# Side-chain choices for a minibinder against a Maf-like protein

The target is a Maf-like protein, or possibly one domain of it. Its binding site spans helices and neighbouring loops, with a mixture of nonpolar and charged side chains.

Target sequence: MKILICCSKAFYEKIDFIKKELEEKGHSIILPNSYDNVGREQEMRELGRKEHADWKGQMFRESEEKIKETDALLVLNYEKNGKKNYLGGSTLLEMYDAFKLNKKIFMVNPVPENMLKDEILGLNPIIIENNLEMVK

Starting minibinder, 67 residues: GYTMADLRATGAKIRAAQRALRKAQVGEENTSSKKNLEEYADQIEIFSALLVIYNDKYAEIQAYLAQ

A model of the two together, with the target as the first chain:
């Protein structure tokens, strides 16, 4: 399958291992837009307001195109700052986009016990509990 | 179909998100730190995502009621 990995930037260090394991199983991996340059947005802000706005628009279009081209999302919801199974708003929006396009959503850990629980359950994620063999 | 209960649940969720955002804002104002700034930014992002999702739901309810 063609799989888009989605997560907070706090978890980017975990992506390489997961990508390698999924590729060994025959999947192809799409990385987050900011994976190779987490400082890119700040650089664009320093260039100017229009430059930043144009870059943001490009990132939104690229995200939409990536999701259209994927077979599934893999959401990495690890612990962040003492919050278990953390999902940020950007990841939630990507899950929402995938849901609207009838794409499968895999999630490594259970749905977080927070105010987003009902919304995430409604997006019908498949909880794999770190078992990458379930991604199919 | 949609009901008045669907609208009330949507409103309740948005108000809960606003309270969480306000709490993070006050926490940062009381003790400025990188952790508290990150928490405030995280809650802004969450609130914004919920608004996108529930604005779409509200538009669906309005379209349903206009039939």
């Amino acid at each position: 399958m063609k799989i888009l990995i989605c997560c907070s930037k706090a978890f980017y260090e975990k992506i390489d291992f997961i990508k390698k394991e999924l590729e060994e199983k025959g999947h192809s991996i799409i990385l987050p837009n900011s994976y190779d340059n987490v400082g890119r947005e700040q650089e664009m802000r320093e260039l100017g307001r229009k430059e930043h706005a144009d870059w943001k628009g490009q990132m939104f279009r690229e995200s939409e195109e990536k999701i259209k081209e994927t077979d599934a999302l893999l959401v990495l919801n690890y612990e962040k700052n003492g919050k278990k199974n953390y999902l940020g708003g950007s990841t939630l929006l990507e899950m929402y986009d995938a849901f609207k396009l009838n794409k499968k959503i895999f999630m490594v850990n259970p749905v977080p016990e927070n105010m987003l629980k009902d919304e995430i359950l409604g997006l019908n994620p498949i909880i794999i509990e770190n078992n990458l063999e379930m991604v199919k | 179909g949609y009901t008045m209960a669907d609208l009330r649940a949507t409103g309740a969720k948005i108000r809960a998100a606003q309270r969480a955002l306000r709490k993070a804002q006050v926490g940062e104002e009381n003790t400025s730190s990188k952790k508290n700034l990150e928490e405030y930014a995280d809650q802004i992002e969450i609130f914004s995502a919920l608004l996108v999702i529930y604005n779409d739901k509200y538009a669906e309810i309005q379209a349903y009621l206009a039939q």

All structures and binding outcomes here come from computational prediction, not measurement. Each round alters the parent sequence, meaning the best design so far, and is judged against it.

## The central helix and its flanks

Does Ala16Glu compromise binding relative to the parent sequence?

Prediction: No, it roughly matches it. On the binder's first helix, Ala16 only grazes target Met115. The longer glutamate rests against that methionine without an evident benefit, so alanine stays.

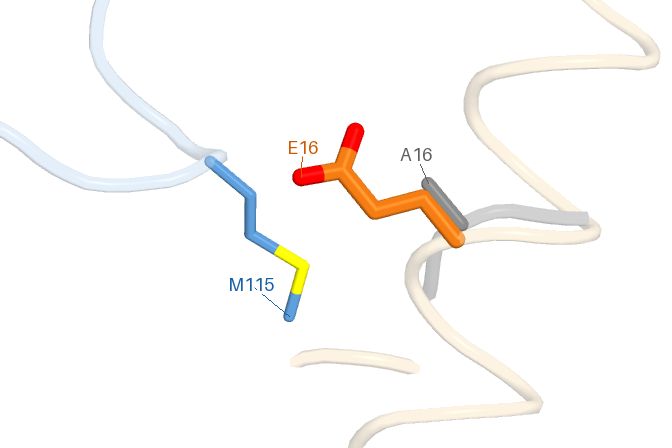
Ala16Glu beside target Met115, with the old side chain in gray, the new one in orange and the target in blue. These views use one predicted model apiece and draw its polar contacts as dashes; the text goes by what most predictions agree on, which may be fewer bonds.

How does Glu45Gln stack up against the parent sequence?

Prediction: Behind it. Glu45, on the binder's second helix, lies against target Gly89 and Ser90, hydrogen-bonding to the glycine backbone and the serine. The glutamine variant cannot be placed reliably. Since the two side chains are similar in size, the negative charge probably matters, and Glu45 is kept.

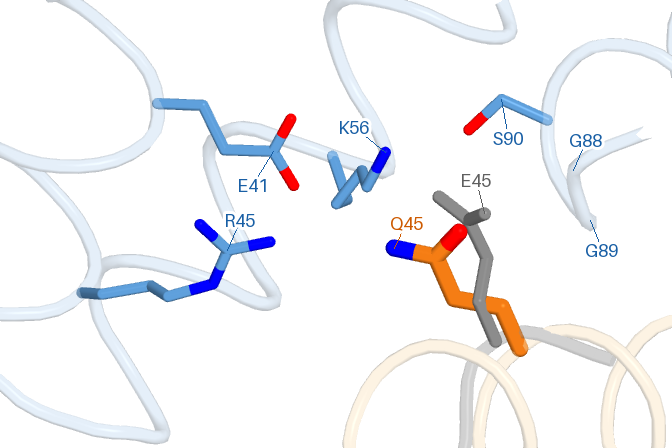
Glu45Gln among target Glu41, Lys56, Gly89 and Ser90.

After Ala16Leu+Ile53Gln, how well does this binder bind?

Prediction: Probably far less well than before. In the parent sequence, Ala16 brushes target Met115, while second-helix Ile53 nestles against target Leu92 and Tyr96. The variant's binding position is uncertain, and it is dropped. A polar amide may suit that nonpolar patch poorly, although Leu16 could share the blame.

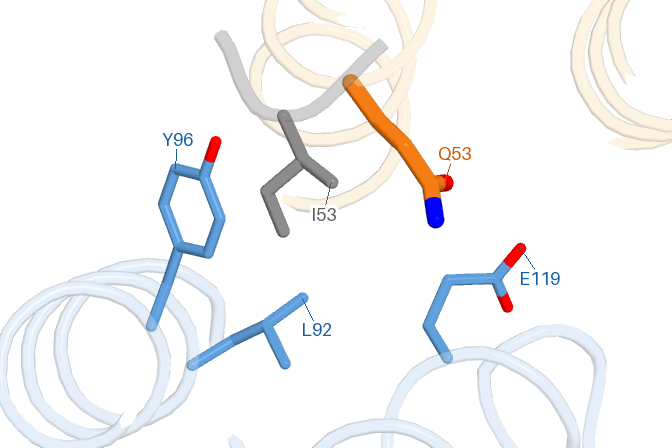
Ile53Gln, overlaid on the earlier design's pose, near target Leu92, Tyr96 and Glu119.

## The charged rim

Does the Glu39Tyr variant still hold onto the target as well as before?

Prediction: Yes, and far better, so it becomes the parent sequence. Second-helix Glu39 forms a salt bridge with target Lys83, whereas tyrosine finds no lasting partner. Local contacts therefore do not explain the gain.

Elsewhere, binder Glu29 and Glu45 gain salt bridges to target Arg49 and Lys56, respectively, though Glu45 also nears the like-charged target Glu41. Binder Lys13 loses its hydrogen bond to the target's Met115 backbone and its packing against Glu119, and binder Ile46 leaves target Leu116. The binder may be settling into a different fit.

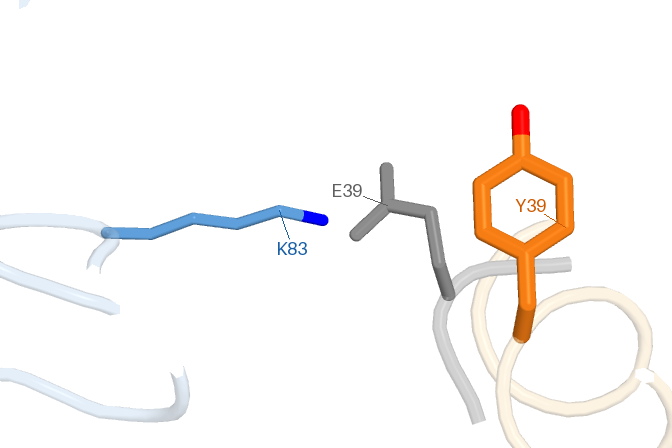
Glu39Tyr next to target Lys83.

What is the verdict on Glu28Tyr?

Prediction: Neutral. On the first helix, the substitution trades a salt bridge with target Arg49 for a glancing contact with target Arg45. That bridge seems dispensable, and the parent sequence stands.

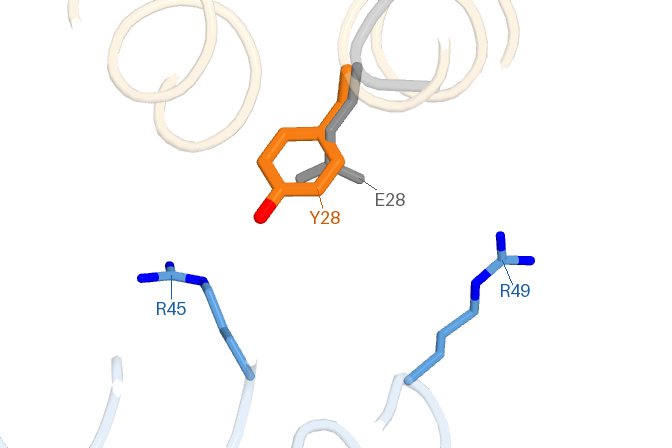
Glu28Tyr with target Arg45 and Arg49.

## Along the second helix

Does Ala41Thr+Ala49Asn compromise binding?

Prediction: Yes, severely. Binder position 41 only skims target Arg45 with either side chain. Ala49 fits against target Gly89, Leu92 and Leu93; asparagine adds a hydrogen bond to the Gly89 backbone but loses Leu92. A larger, polar group plausibly fits this snug spot badly, though the round does not separate the substitutions. Neither is kept.

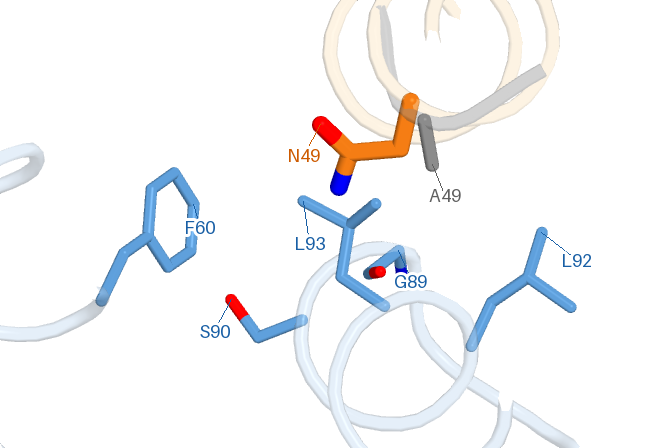
Ala49Asn amid target Phe60, Gly89, Leu92 and Leu93.

Where does Glu45Gly+Asp56Thr stand against the parent sequence?

Prediction: Behind it, so both are discarded. Glycine gives up Glu45's salt bridge to target Lys56 and hydrogen bond to target Ser90. Threonine still leans on target Tyr96 but lacks Asp56's hydrogen bond to it. Either loss could matter, as could glycine's tendency to loosen helices.

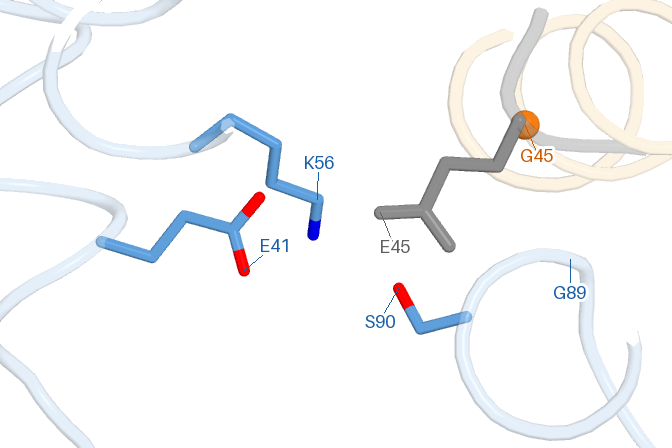
Glu45Gly near target Glu41, Lys56, Gly89 and Ser90.

With Asp56Trp, how well does the design bind?

Prediction: Probably much less well. Tryptophan keeps contact with target Tyr96 but, like threonine, loses the hydrogen bond. This suggests that a compact hydrogen-bond acceptor serves better here than a broad ring. Asp56 stays.

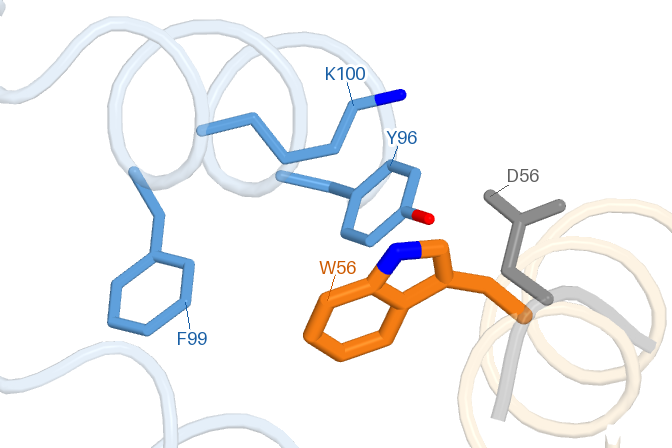
Asp56Trp alongside target Tyr96, Phe99 and Lys100.

Does the Gln43Asp variant hold on as well as before?

Prediction: Yes, about as well. Neither side chain engages the target consistently, which may explain the tolerance. Binder Tyr39 now meets target Asn81, but the substitution is not carried forward.

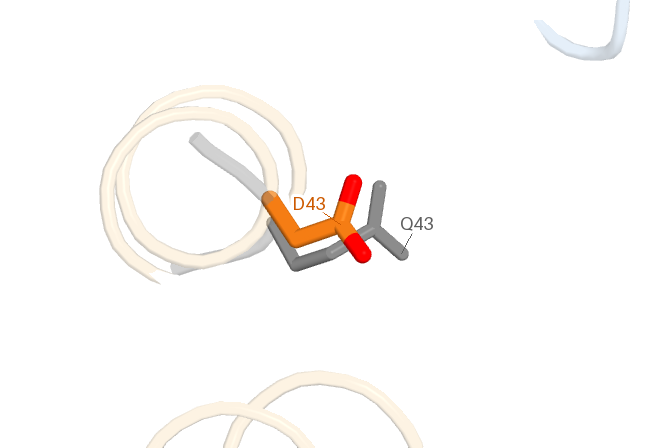
Gln43Asp, with no target residue near enough to draw.

What is the verdict on Ala49Trp+Val52Leu?

Prediction: Strongly detrimental. In the parent sequence, Ala49 and Val52 both touch target Leu93, with Ala49 also close against Gly89 and Leu92. Enlarging both leaves no dependable bound arrangement, and the pair is rejected. Crowding by tryptophan is a likely cause, though leucine may contribute.

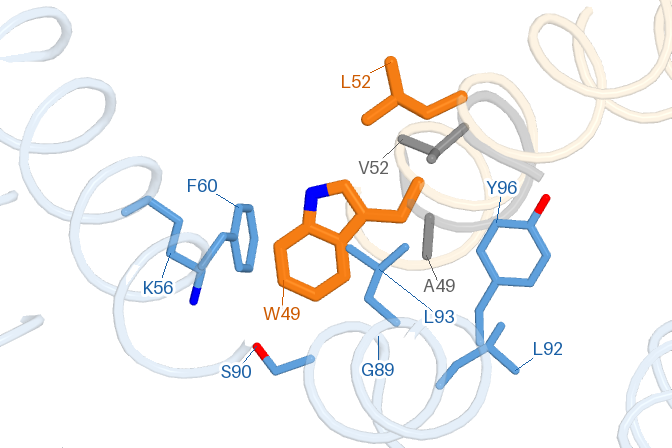
Ala49Trp+Val52Leu facing target Gly89, Leu92, Leu93 and Tyr96.

Does Phe47Val+Ala49Phe weaken binding relative to the parent sequence?

Prediction: Yes, greatly, and neither is retained. The pair removes the binder ring that meets target Met115 and puts a ring where alanine adjoins target Gly89, Leu92 and Leu93. The resulting complex is too uncertain to read contacts from, but a lack of room at position 49 would again fit.

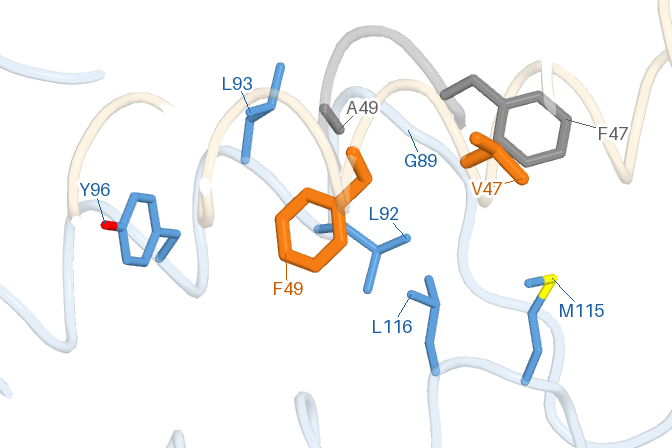
Phe47Val+Ala49Phe with target Gly89, Leu92, Leu93 and Met115.

After Asp42Asn+Ala49Leu, how well does this binder bind?

Prediction: Probably far less well. Asp42 lightly contacts target Lys80 and Tyr86, and asparagine removes its charge. Leucine preserves the nonpolar character of Ala49 beside the target's leucines but adds bulk. No trustworthy placement emerges, so either change could be responsible, and both are dropped.

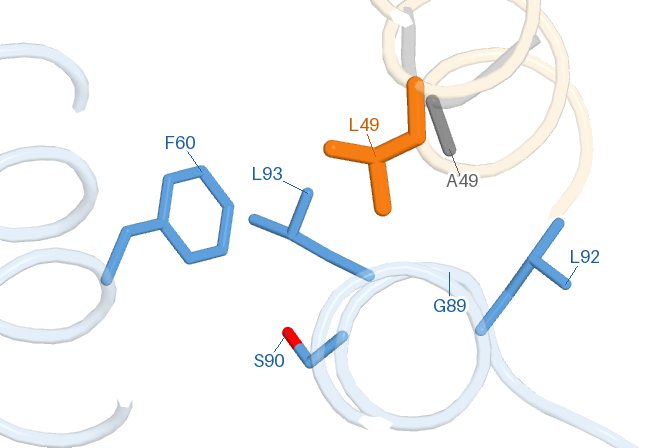
Ala49Leu surrounded by target Phe60, Gly89, Leu92 and Leu93.

## Facing the Lys80 loop and Arg45 of the target

Does the Asp42Leu variant keep its grip on the target?

Prediction: No, it holds on far less well. Leucine makes fuller contact with target Tyr86 but offers no charge to target Lys80. The salt bridges from binder Glu29 to target Arg49 and from binder Glu45 to target Lys56 also vanish. Aspartate may help align these polar contacts, and it remains.

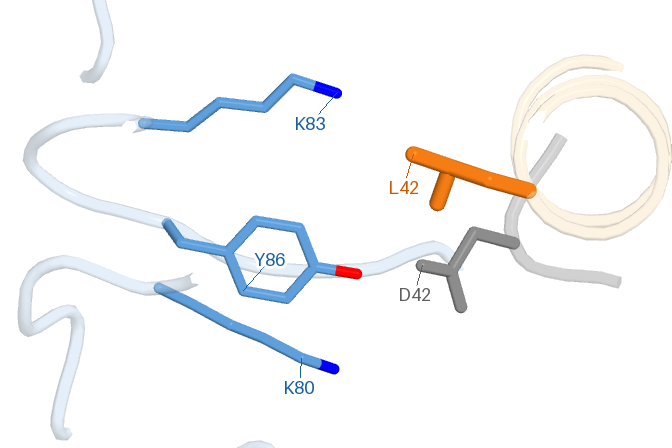
Asp42Leu beside target Lys80, Lys83 and Tyr86.

What is the verdict on Ala16Glu+Ala41Arg?

Prediction: Beneficial, and both enter the parent sequence. Binder position 16 has no persistent contact before or after. Arg41 lies along target Arg45, which alanine scarcely reaches, and binder Glu28 gains a salt bridge to that same residue. Arginines can stack despite their like charges, especially with an acid nearby. The neutral result for Ala16Glu alone points toward Arg41, although that round uses a different parent sequence.

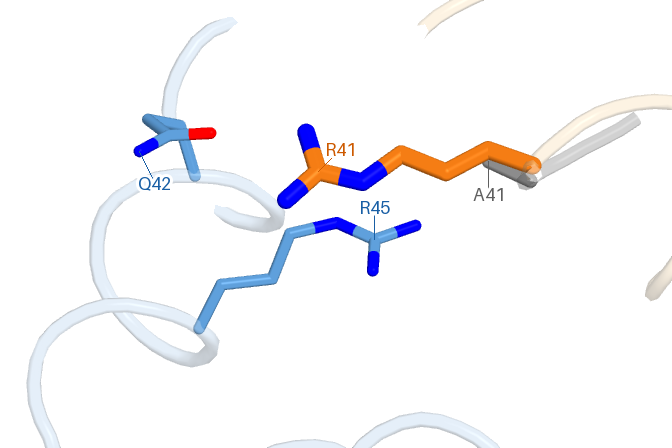
Ala41Arg near target Gln42 and Arg45.

## Around Met115 and Glu119 of the target

Does Phe47Ser compromise binding?

Prediction: No, it is about even. Serine gives up this second-helix position's contact with target Met115, while binder Ile46 regains target Leu116, perhaps compensating. The parent sequence is unchanged.

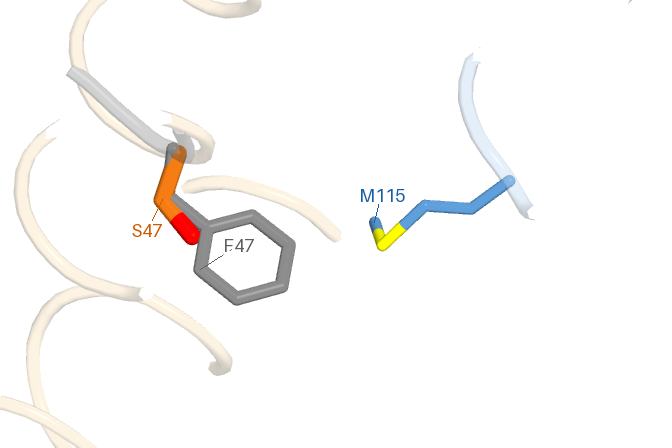
Phe47Ser next to target Met115.

How does Phe47Ile compare with the parent sequence?

Prediction: Roughly level. Isoleucine only brushes target Met115, but binder Ile46 picks up target Gly88 and Leu116, and binder Leu50 reaches target Leu92. Phe47 stays, though both rounds suggest its ring is optional.

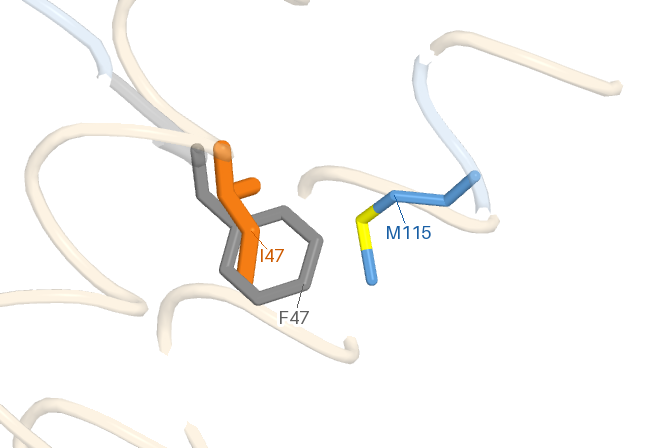
Phe47Ile beside target Met115.

After Tyr54Leu, how well does this binder bind?

Prediction: Probably better than before, and leucine is adopted. Second-helix Tyr54 touches and hydrogen-bonds to target Glu119; leucine keeps the packing alone. Binder Lys13 gains a salt bridge to target Asp118, and binder Glu16 and Ile46 settle against target Met115 and Tyr86, respectively. Binder Glu28 and Glu29 lose their bridges. The smaller side chain may let the helices seat more favorably.

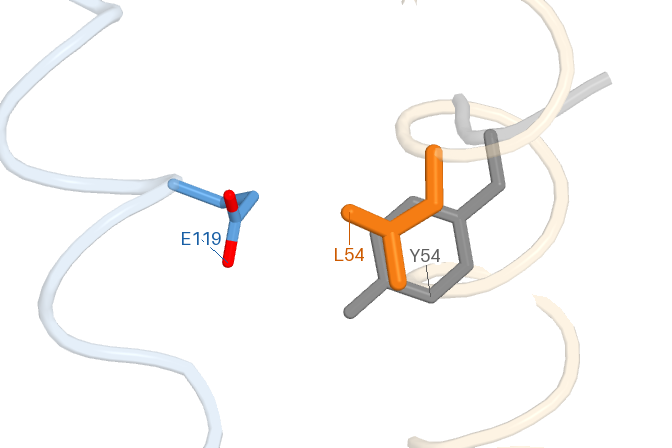
Tyr54Leu against target Glu119.

## The whole interface

The best design carries Ala16Glu+Glu39Tyr+Ala41Arg+Tyr54Leu and is predicted to bind far better than the start, with a confidently modelled interface.

Final sequence: GYTMADLRATGAKIREAQRALRKAQVGEENTSSKKNLEYYRDQIEIFSALLVILNDKYAEIQAYLAQ

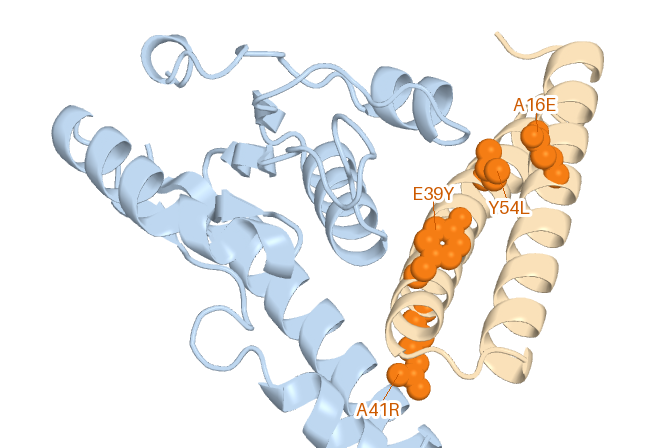
The final complex, with the target in pale blue, the binder in pale orange and side chains that differ from the start as orange spheres.

The predictions favor a helix with a nonpolar face. Binder Ala49, Val52 and Ile53 cover the target's Leu92, Leu93 and Tyr96 patch, while binder Ile46 and Leu50 meet target Leu116. Position 49 appears to need a small side chain: every larger one fares far worse, although always alongside a second substitution.

Around that face, the predictions favor acidic binder residues: Asp42 for target Lys80, Glu45 for target Lys56 and Asp56 for target Tyr96. They also prefer tyrosine over glutamate at 39, leucine over tyrosine at 54 and probably arginine at 41. Binder Lys13 and Lys57 complement target Glu119, while positions 28, 43 and 47 tolerate the single substitutions tried.

The changes to avoid, on these predictions, are added bulk at 49, loss of the acids at 42, 45 or 56, and possibly a polar side chain at 53.